Reviewing a nanobody against the helical face of a Flavobacteriales HPt domain

An arginine stands in the middle of a greasy helical surface, its charge ringed by leucine, phenylalanine and alanine side chains. That arginine gives this site its character, because a binder has to cover apolar ground while living with a positive charge. The target is an HPt domain-containing protein from Flavobacteriales; HPt domains typically relay phosphoryl groups in bacterial signalling. The binder is a nanobody, a single antibody domain that makes contact through three loops, CDR1, CDR2 and CDR3.

Target sequence: MDKHYDLTYLHQVFHGQEAKVRRIVALFVARAEVLDRQMMSCIRQSRLFDLHPVATTLSAGVRMLGLTSLESLVQDIERCSKERVDMHRLPALVSQLHGSLNAVCQSMSQDLARS

Starting nanobody, the first template: QVQLVESGGGLVQPGGSLRLSCAASGSSDGISIMGWYRQAPGKQRELVAHIIENVLAEYADSVKGRFTISRDNAKNTVYLQMNSLKPEDTAVYYCNEEAVDFNFATGRIVRLYNSWGQGTQVTVSS

Co-folded model of the target and the binder:
Amino acid sequence: MDKHYDLTYLHQVFHGQEAKVRRIVALFVARAEVLDRQMMSCIRQSRLFDLHPVATTLSAGVRMLGLTSLESLVQDIERCSKERVDMHRLPALVSQLHGSLNAVCQSMSQDLARS
Amino acid sequence: QVQLVESGGGLVQPGGSLRLSCAASGSSDGISIMGWYRQAPGKQRELVAHIIENVLAEYADSVKGRFTISRDNAKNTVYLQMNSLKPEDTAVYYCNEEAVDFNFATGRIVRLYNSWGQGTQVTVSS
């Protein structure tokens, strides 16, 4: 099973507080589902400027959990929506993020259930 | 505004089972943490189990292996399956929903609201 995320940062910050780390991962999964729905709604309704704050929030979570496979994708969405450039790419980028984010969150949820 | 309606309590013999349910009505923003607390006469209310959305369930040590919390997000309903019941499980069981916001940049958790059900009696006696 390929590793989709990296908890090294959280373990360093929380020094063996496993219950706290587990809760943070759960909170990320829960929040990511909401952010994903918000982004898909923005695309459906052509509210492309509203993508910027959502992408910024997700980018912070991507960095916290070492989600390297999502980094450039979220950065592209953030850049396009903030700088108002290449906005025609946003529907495809958000669709690709939806698939990748769901896969990562499923992996996290499976790992939480095993501990 | 969220309203919580509990059901499923009752009288049962030791070793028996009960299933509690709690339906939440209304809509909420944020991350929903639903769960069950209990309070026996003369004791403080204590956590039994809670679940963060449908992602992570956590249990009090006294009920691990006997109780299972689950959630149907489509119905906004949480269930507590209680097996191998003991007299010490006798209490009023309260459904709770806490909604929180979580800031990824700071790690800060902010409570948006905290709602309680009216309670349902569970009695385990011969």

Residues are numbered sequentially along each chain, not by an antibody scheme. The arginine is the target's R31. Around it lie the target's L27, F28, L35, T57, A60 and G61, with a second greasy patch at L10, F14, I24, M64 and L65 and two more arginines, R22 and R23, near one edge. In the starting model, the binder's F104 in CDR3 covers F28, R31, L35, T57, A60 and G61, while its F102 sits on I24 and L27. CDR2 lies along R22, R23, A26, V29 and A30, and its E58 forms a salt bridge with R23. CDR1 adds I31, against L27 and A30. No experiment stands behind any of this: structures and outcomes alike are computed. Each mutant below is compared with the template of the moment, the best design so far.

The first mutant carries V55I + L56W, neighbouring changes in CDR2. V55I + L56W makes predicted binding much weaker, and the template stays. In the template, V55 rests on the target's A26 and V29, and L56 on R22, R23 and A26. The mutant has no reliable modelled pose, so its new contacts are unknown. Tryptophan's bulk at 56 may be hard to fit, but the two changes cannot be separated.

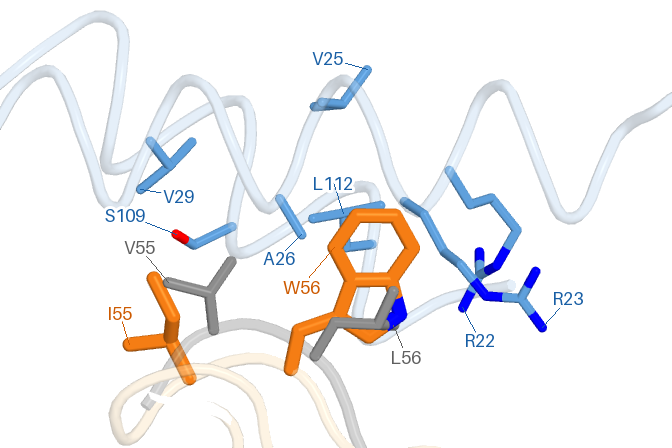
The binder changes V55I and L56W laid onto the template's pose near target residues R22, R23, A26 and V29, with old side chains gray, new ones orange and the target's blue. Dashes in these pictures mark polar contacts in a single prediction; the text goes by what most predictions agree on, which may be fewer bonds.

The next mutant pairs V55Y in CDR2 with F102Y in CDR3. Incorporating V55Y + F102Y is predicted not to alter affinity appreciably, so the template is kept. Y55 now lies on the target's V29 and A30 and hydrogen-bonds to E33, but loses A26. Y102 holds L27, trades I24 for M64, and its backbone hydrogen-bonds to R31. The binder's E53 slips off A30. Tyrosine keeps an aromatic ring at 102, which probably helps it stand in for phenylalanine.

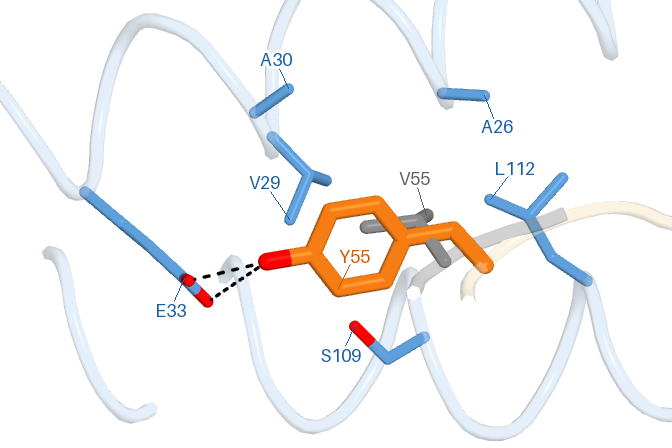
The binder change V55Y beside target residues A26, V29, A30 and E33.

L56V + F102Q comes next, one change in CDR2 and one in CDR3. In the model, the L56V + F102Q variant binds the target worse, and the template stands. V56 makes no steady contact where L56 had touched the target's R22, R23 and A26. The side chain of Q102 hydrogen-bonds to the backbone of A60 and rests on that residue, leaving I24 and L27. The whole pose shifts as well. Glutamine is polar, so it is likely a poor substitute for phenylalanine on a greasy patch.

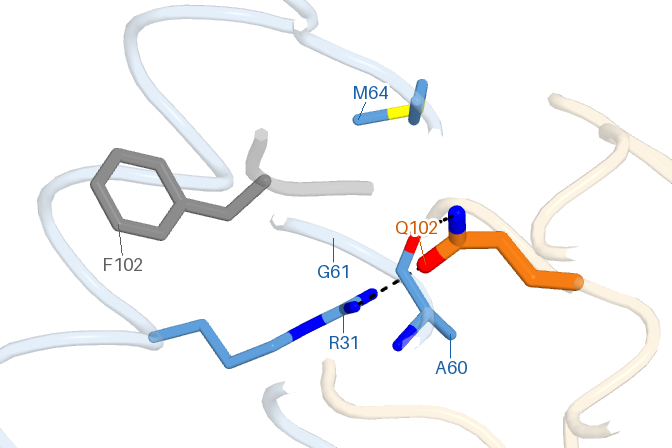
The binder change F102Q in the new pose, with the old binder laid over it, near target residues R31, A60, G61 and M64.

Then F104M + V110R, both in CDR3. With F104M + V110R, the binder may well bind the target more avidly, according to the prediction, and this mutant becomes the template. M104 keeps the target's F28, R31, L35, T57 and G61 and gives up only A60. F102 gains contact with F28. Residue 110 has no steady contact before or after, so nothing visible accounts for a benefit from the arginine. Methionine is apolar and flexible, which may suit this mixed surface, though the pairing leaves the credit open.

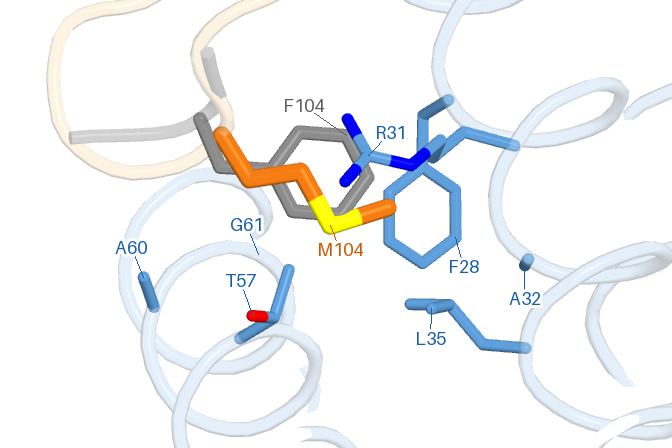
The binder change F104M over target residues F28, R31, L35, T57, A60 and G61.

On that new template, the following mutant carries G107F + I109T, again in CDR3. G107F + I109T makes predicted binding stronger, and both changes are carried forward. G107 had merely grazed the target's F14, I24 and M64; F107 settles against L10, F14, I24, M64 and L65. I109 had rested on L27, which T109 only grazes. Elsewhere, M104 reaches A32, while F102 leaves I24 and M64. A large aromatic side chain where glycine had none plausibly covers more of the greasy patch, but I109T came with it and may also matter.

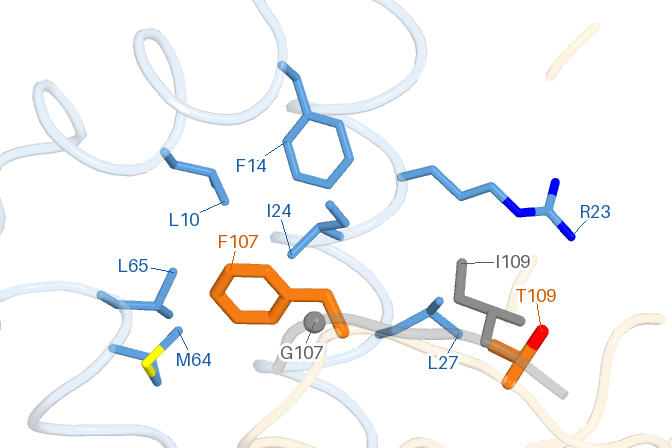
The binder changes G107F and I109T beside target residues L10, F14, I24, L27, M64 and L65.

I31Y + F102H changes CDR1 and CDR3 together. Incorporating I31Y + F102H is predicted to reduce affinity sharply, so the template holds. There, I31 touches the target's L27, A30 and R31, and F102 covers L27 and F28 while its backbone hydrogen-bonds to R31. The mutant yields no trustworthy pose, so how these contacts change is unknown. Histidine is more polar than phenylalanine, which may count against it here, but I31Y could equally be to blame.

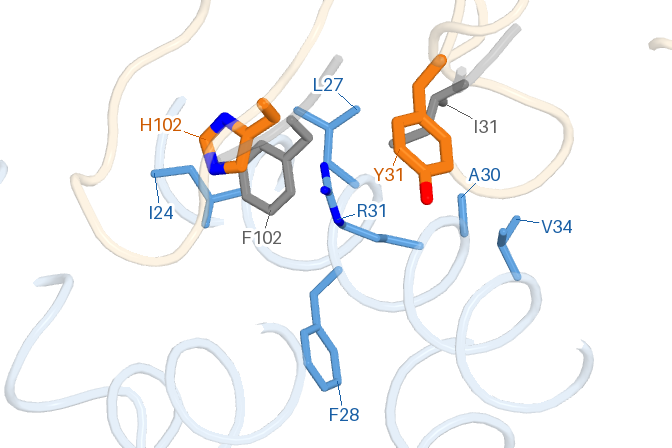
The binder changes I31Y and F102H near target residues L27, F28, A30 and R31.

The next mutant joins I52M in CDR2 to A105T in CDR3. The I52M + A105T variant is predicted to bind the target worse, and the template is retained. I52 had touched only the target's R23, whereas M52 also reaches A26 and L27. T105 still grazes A60 but no longer M64. V55 gains A30, and F107 loses L65. These contacts grow in one place and shrink in another, and they don't explain the result.

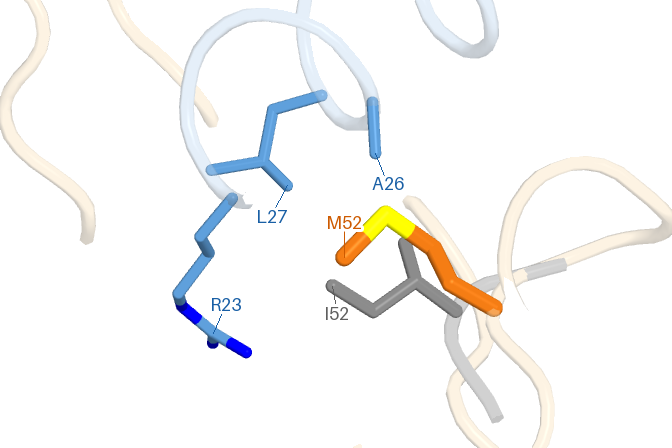
The binder change I52M beside target residues R23, A26 and L27.

L56I + T109V follows, spanning CDR2 and CDR3. With L56I + T109V, the binder may well bind the target less avidly, by the model's reckoning; the template remains. I56 keeps A26 on the target and swaps R22 for L112, while V109 rests on L27, which T109 had only grazed. E58 picks up a salt bridge with R22, and F102 gains I24 and the side of R31 but loses its backbone hydrogen bond to R31. V55 lets go of A26. With several contacts gained, the tally gives no clear reason for the loss.

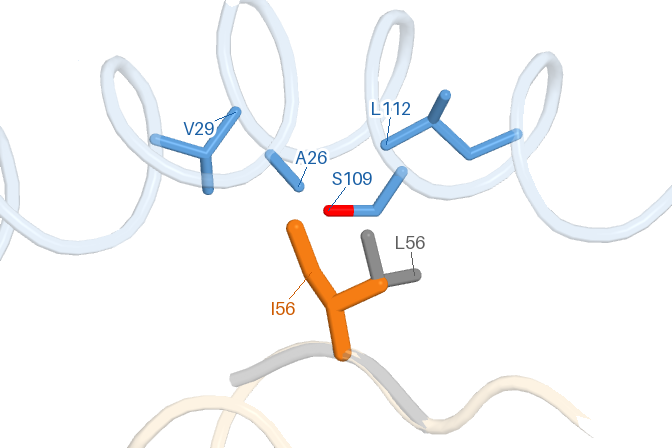
The binder change L56I in the new pose, with the old binder laid over it, near target residues A26, V29, S109 and L112.

The mutant M104F + F107G restores the original residue at both CDR3 positions, while T109 and R110 stay. M104F + F107G makes predicted binding much weaker, so the template is unchanged. F104 covers the target's F28, R31, L35, T57, L58, A60 and G61, broad contact that loses only A32. G107 just grazes I24 and M64, and L10, F14 and L65 are left bare. F102 regains I24 and M64 but loses its backbone hydrogen bond to R31. The missing side chain at 107 is the likelier cost, though M104F may contribute.

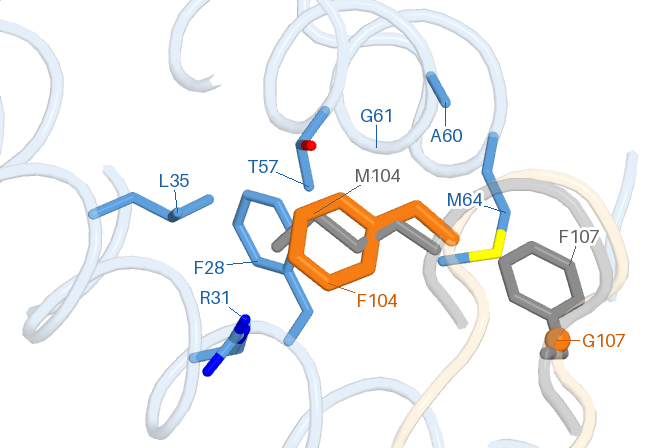
The binder changes M104F and F107G near target residues F28, R31, L35, T57, A60 and M64.

I31L + E58R alters CDR1 and CDR2. Incorporating I31L + E58R is predicted to reduce affinity severely, and the template stays put. L31 keeps all three of I31's contacts, the target's L27, A30 and R31. At 58, the salt bridge between E58 and R23 is gone, and R58 brings a positive charge close to R22. I52 gains A30, while V55 gives up A26 and V29 for E33, and L56 exchanges R22 for V29. Repulsion between like charges is the likely reason, since the change at 31 preserves its contacts.

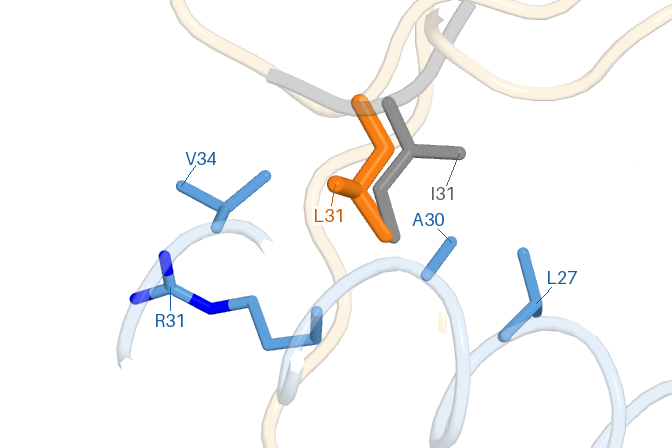
The binder change I31L over target residues L27, A30, R31 and V34.

A105R + T109F places two larger side chains in CDR3. The A105R + T109F variant is predicted to bind the target far worse, leaving the template in place. R105 lies against A60 of the target, where A105 had only grazed A60 and M64. F109 rests fully on L27. In exchange, F102 loses its backbone hydrogen bond to R31, and F107 comes away from F14. Added bulk may disturb the neighbouring residues, but which change does so is unresolved.

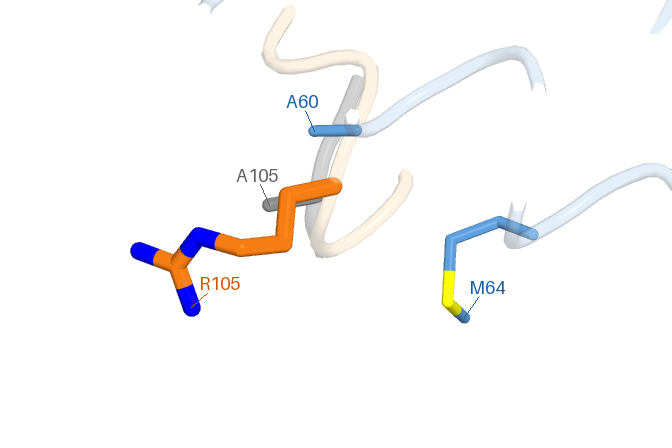
The binder change A105R beside target residues A60 and M64.

F102Q + M104Y changes two central CDR3 residues. With F102Q + M104Y, the binder may well bind the target much less avidly, on the model's evidence, and the template is kept. The pose moves: Q102 now touches the target's R23, A26 and L27, and Y104 hydrogen-bonds to R22 and lies on R22 and R23. The contacts M104 had made with F28, R31, A32, L35, T57 and G61 are all lost. Two more polar side chains probably hold the greasy centre less well than the apolar pair they replace.

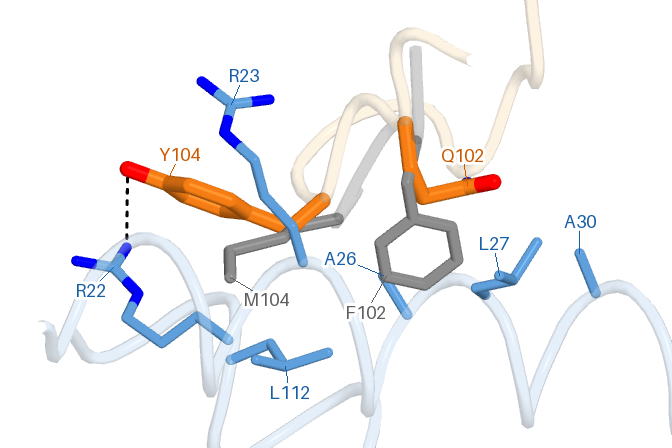
The binder changes M104Y and F102Q in the new pose, with the old binder laid over it, near target residues R22, R23, A26 and L27.

L56A + F102L trims one side chain in CDR2 and one in CDR3. L56A + F102L makes predicted binding no different, near enough, so the template isn't replaced. A56 only grazes the target's A26 and L112, where L56 had rested on R22 and A26. L102 keeps L27 and F28 but not the backbone hydrogen bond to R31. M104 loses A32 and L35 while its backbone bonds to that of G61, and F107 trades F14 for F28. Leucine is still apolar, which likely lets it serve at 102.

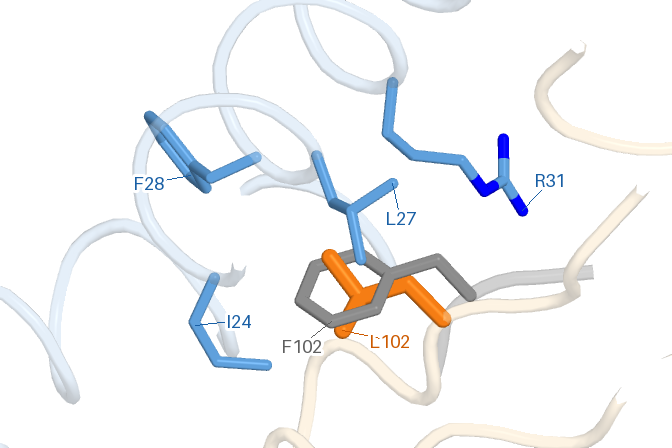
The binder change F102L beside target residues I24, L27, F28 and R31.

A105T + T109S makes two small changes in CDR3. Incorporating A105T + T109S is predicted to reduce affinity greatly, and the template survives. A105 grazes the target's A60 and M64, and T109 grazes L27. The mutant has no dependable pose, so there are no new contacts to read, and such light touches don't explain so large a loss.

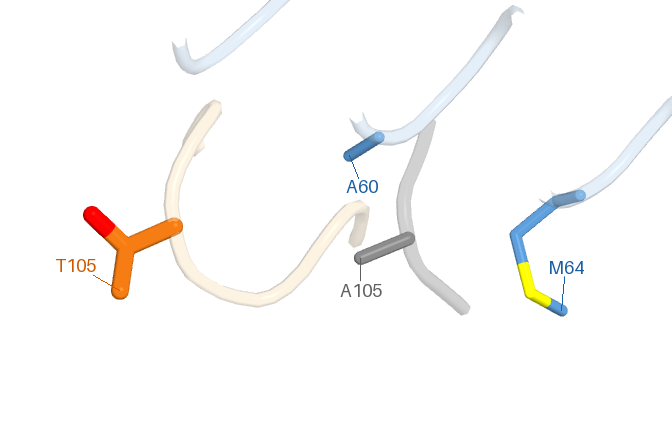
The binder change A105T laid onto the template's pose near target residues A60 and M64.

D101G + F107P also falls in CDR3. The D101G + F107P variant is predicted to bind the target about as well, and the template is not displaced. G101 gives up the salt bridge D101 had made with the target's R31. P107 keeps L10, F14, I24 and M64, losing only L65. F102 gains I24 and M64, and M104 swaps A32 for A60. Proline is apolar and still covers most of the patch, which may be why little changes.

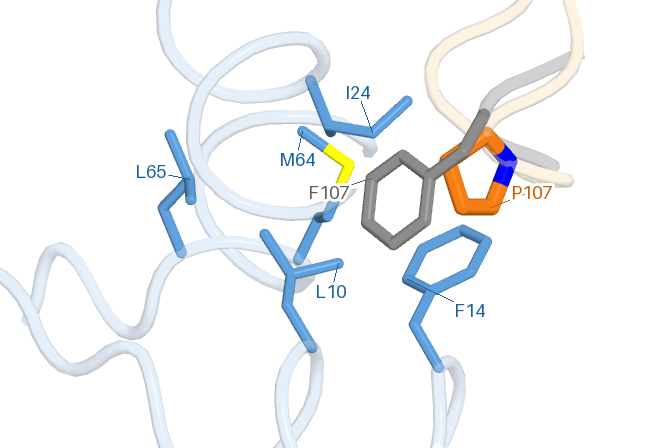
The binder change F107P beside target residues L10, F14, I24, M64 and L65.

The best design overall is therefore the G107F + I109T mutant, which carries F104M, G107F, I109T and V110R and is predicted to bind far better than the starting nanobody.

Final nanobody: QVQLVESGGGLVQPGGSLRLSCAASGSSDGISIMGWYRQAPGKQRELVAHIIENVLAEYADSVKGRFTISRDNAKNTVYLQMNSLKPEDTAVYYCNEEAVDFNMATFRTRRLYNSWGQGTQVTVSS

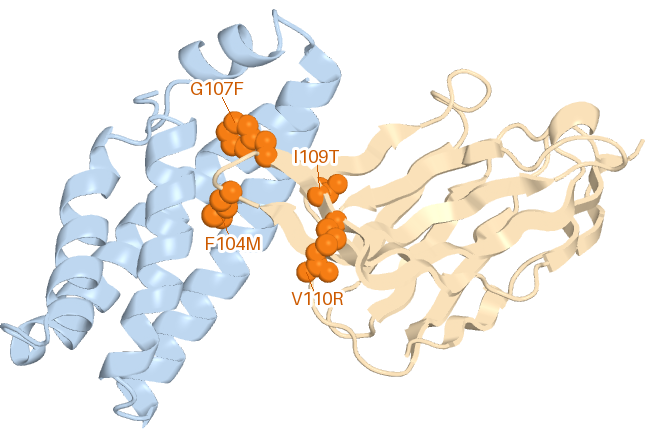
The whole final complex, with the target pale blue, the binder pale orange and the side chains that differ from the start shown as orange spheres.

What this target wants, as far as the predictions go, is an apolar CDR3 laid across its greasy helices. At 107 they favor a side chain that covers L10, F14, I24 and M64: phenylalanine does so, proline nearly matches it, and glycine appears in a much weaker pair. At 104 they favor methionine over F28, R31, L35, T57 and G61, though phenylalanine and tyrosine were each tried there alongside another change. At 102, phenylalanine, tyrosine and leucine all look serviceable, while both glutamine mutants and the one with histidine fare worse.

At the arginine edge, the predictions favor keeping a negative charge at 58 to face R23 and avoiding a positive one. The salt bridge from D101 to R31 looks less essential, unless F107P made up for its loss. In CDR1, I31 is best kept for now, since neither replacement was tested alone. In CDR2, 56 is hard to read: alanine appears in a neutral pair, but valine, isoleucine and tryptophan all appear in weaker ones, so bulk there is a risk and leucine a reasonable choice. Position 55 seems to accept tyrosine.

The predictions also favor leaving A105 and T109 alone. Every mutant that changes either one in the final template does worse, though always with a partner change, and the contacts don't say why. Testing those changes singly would teach the most.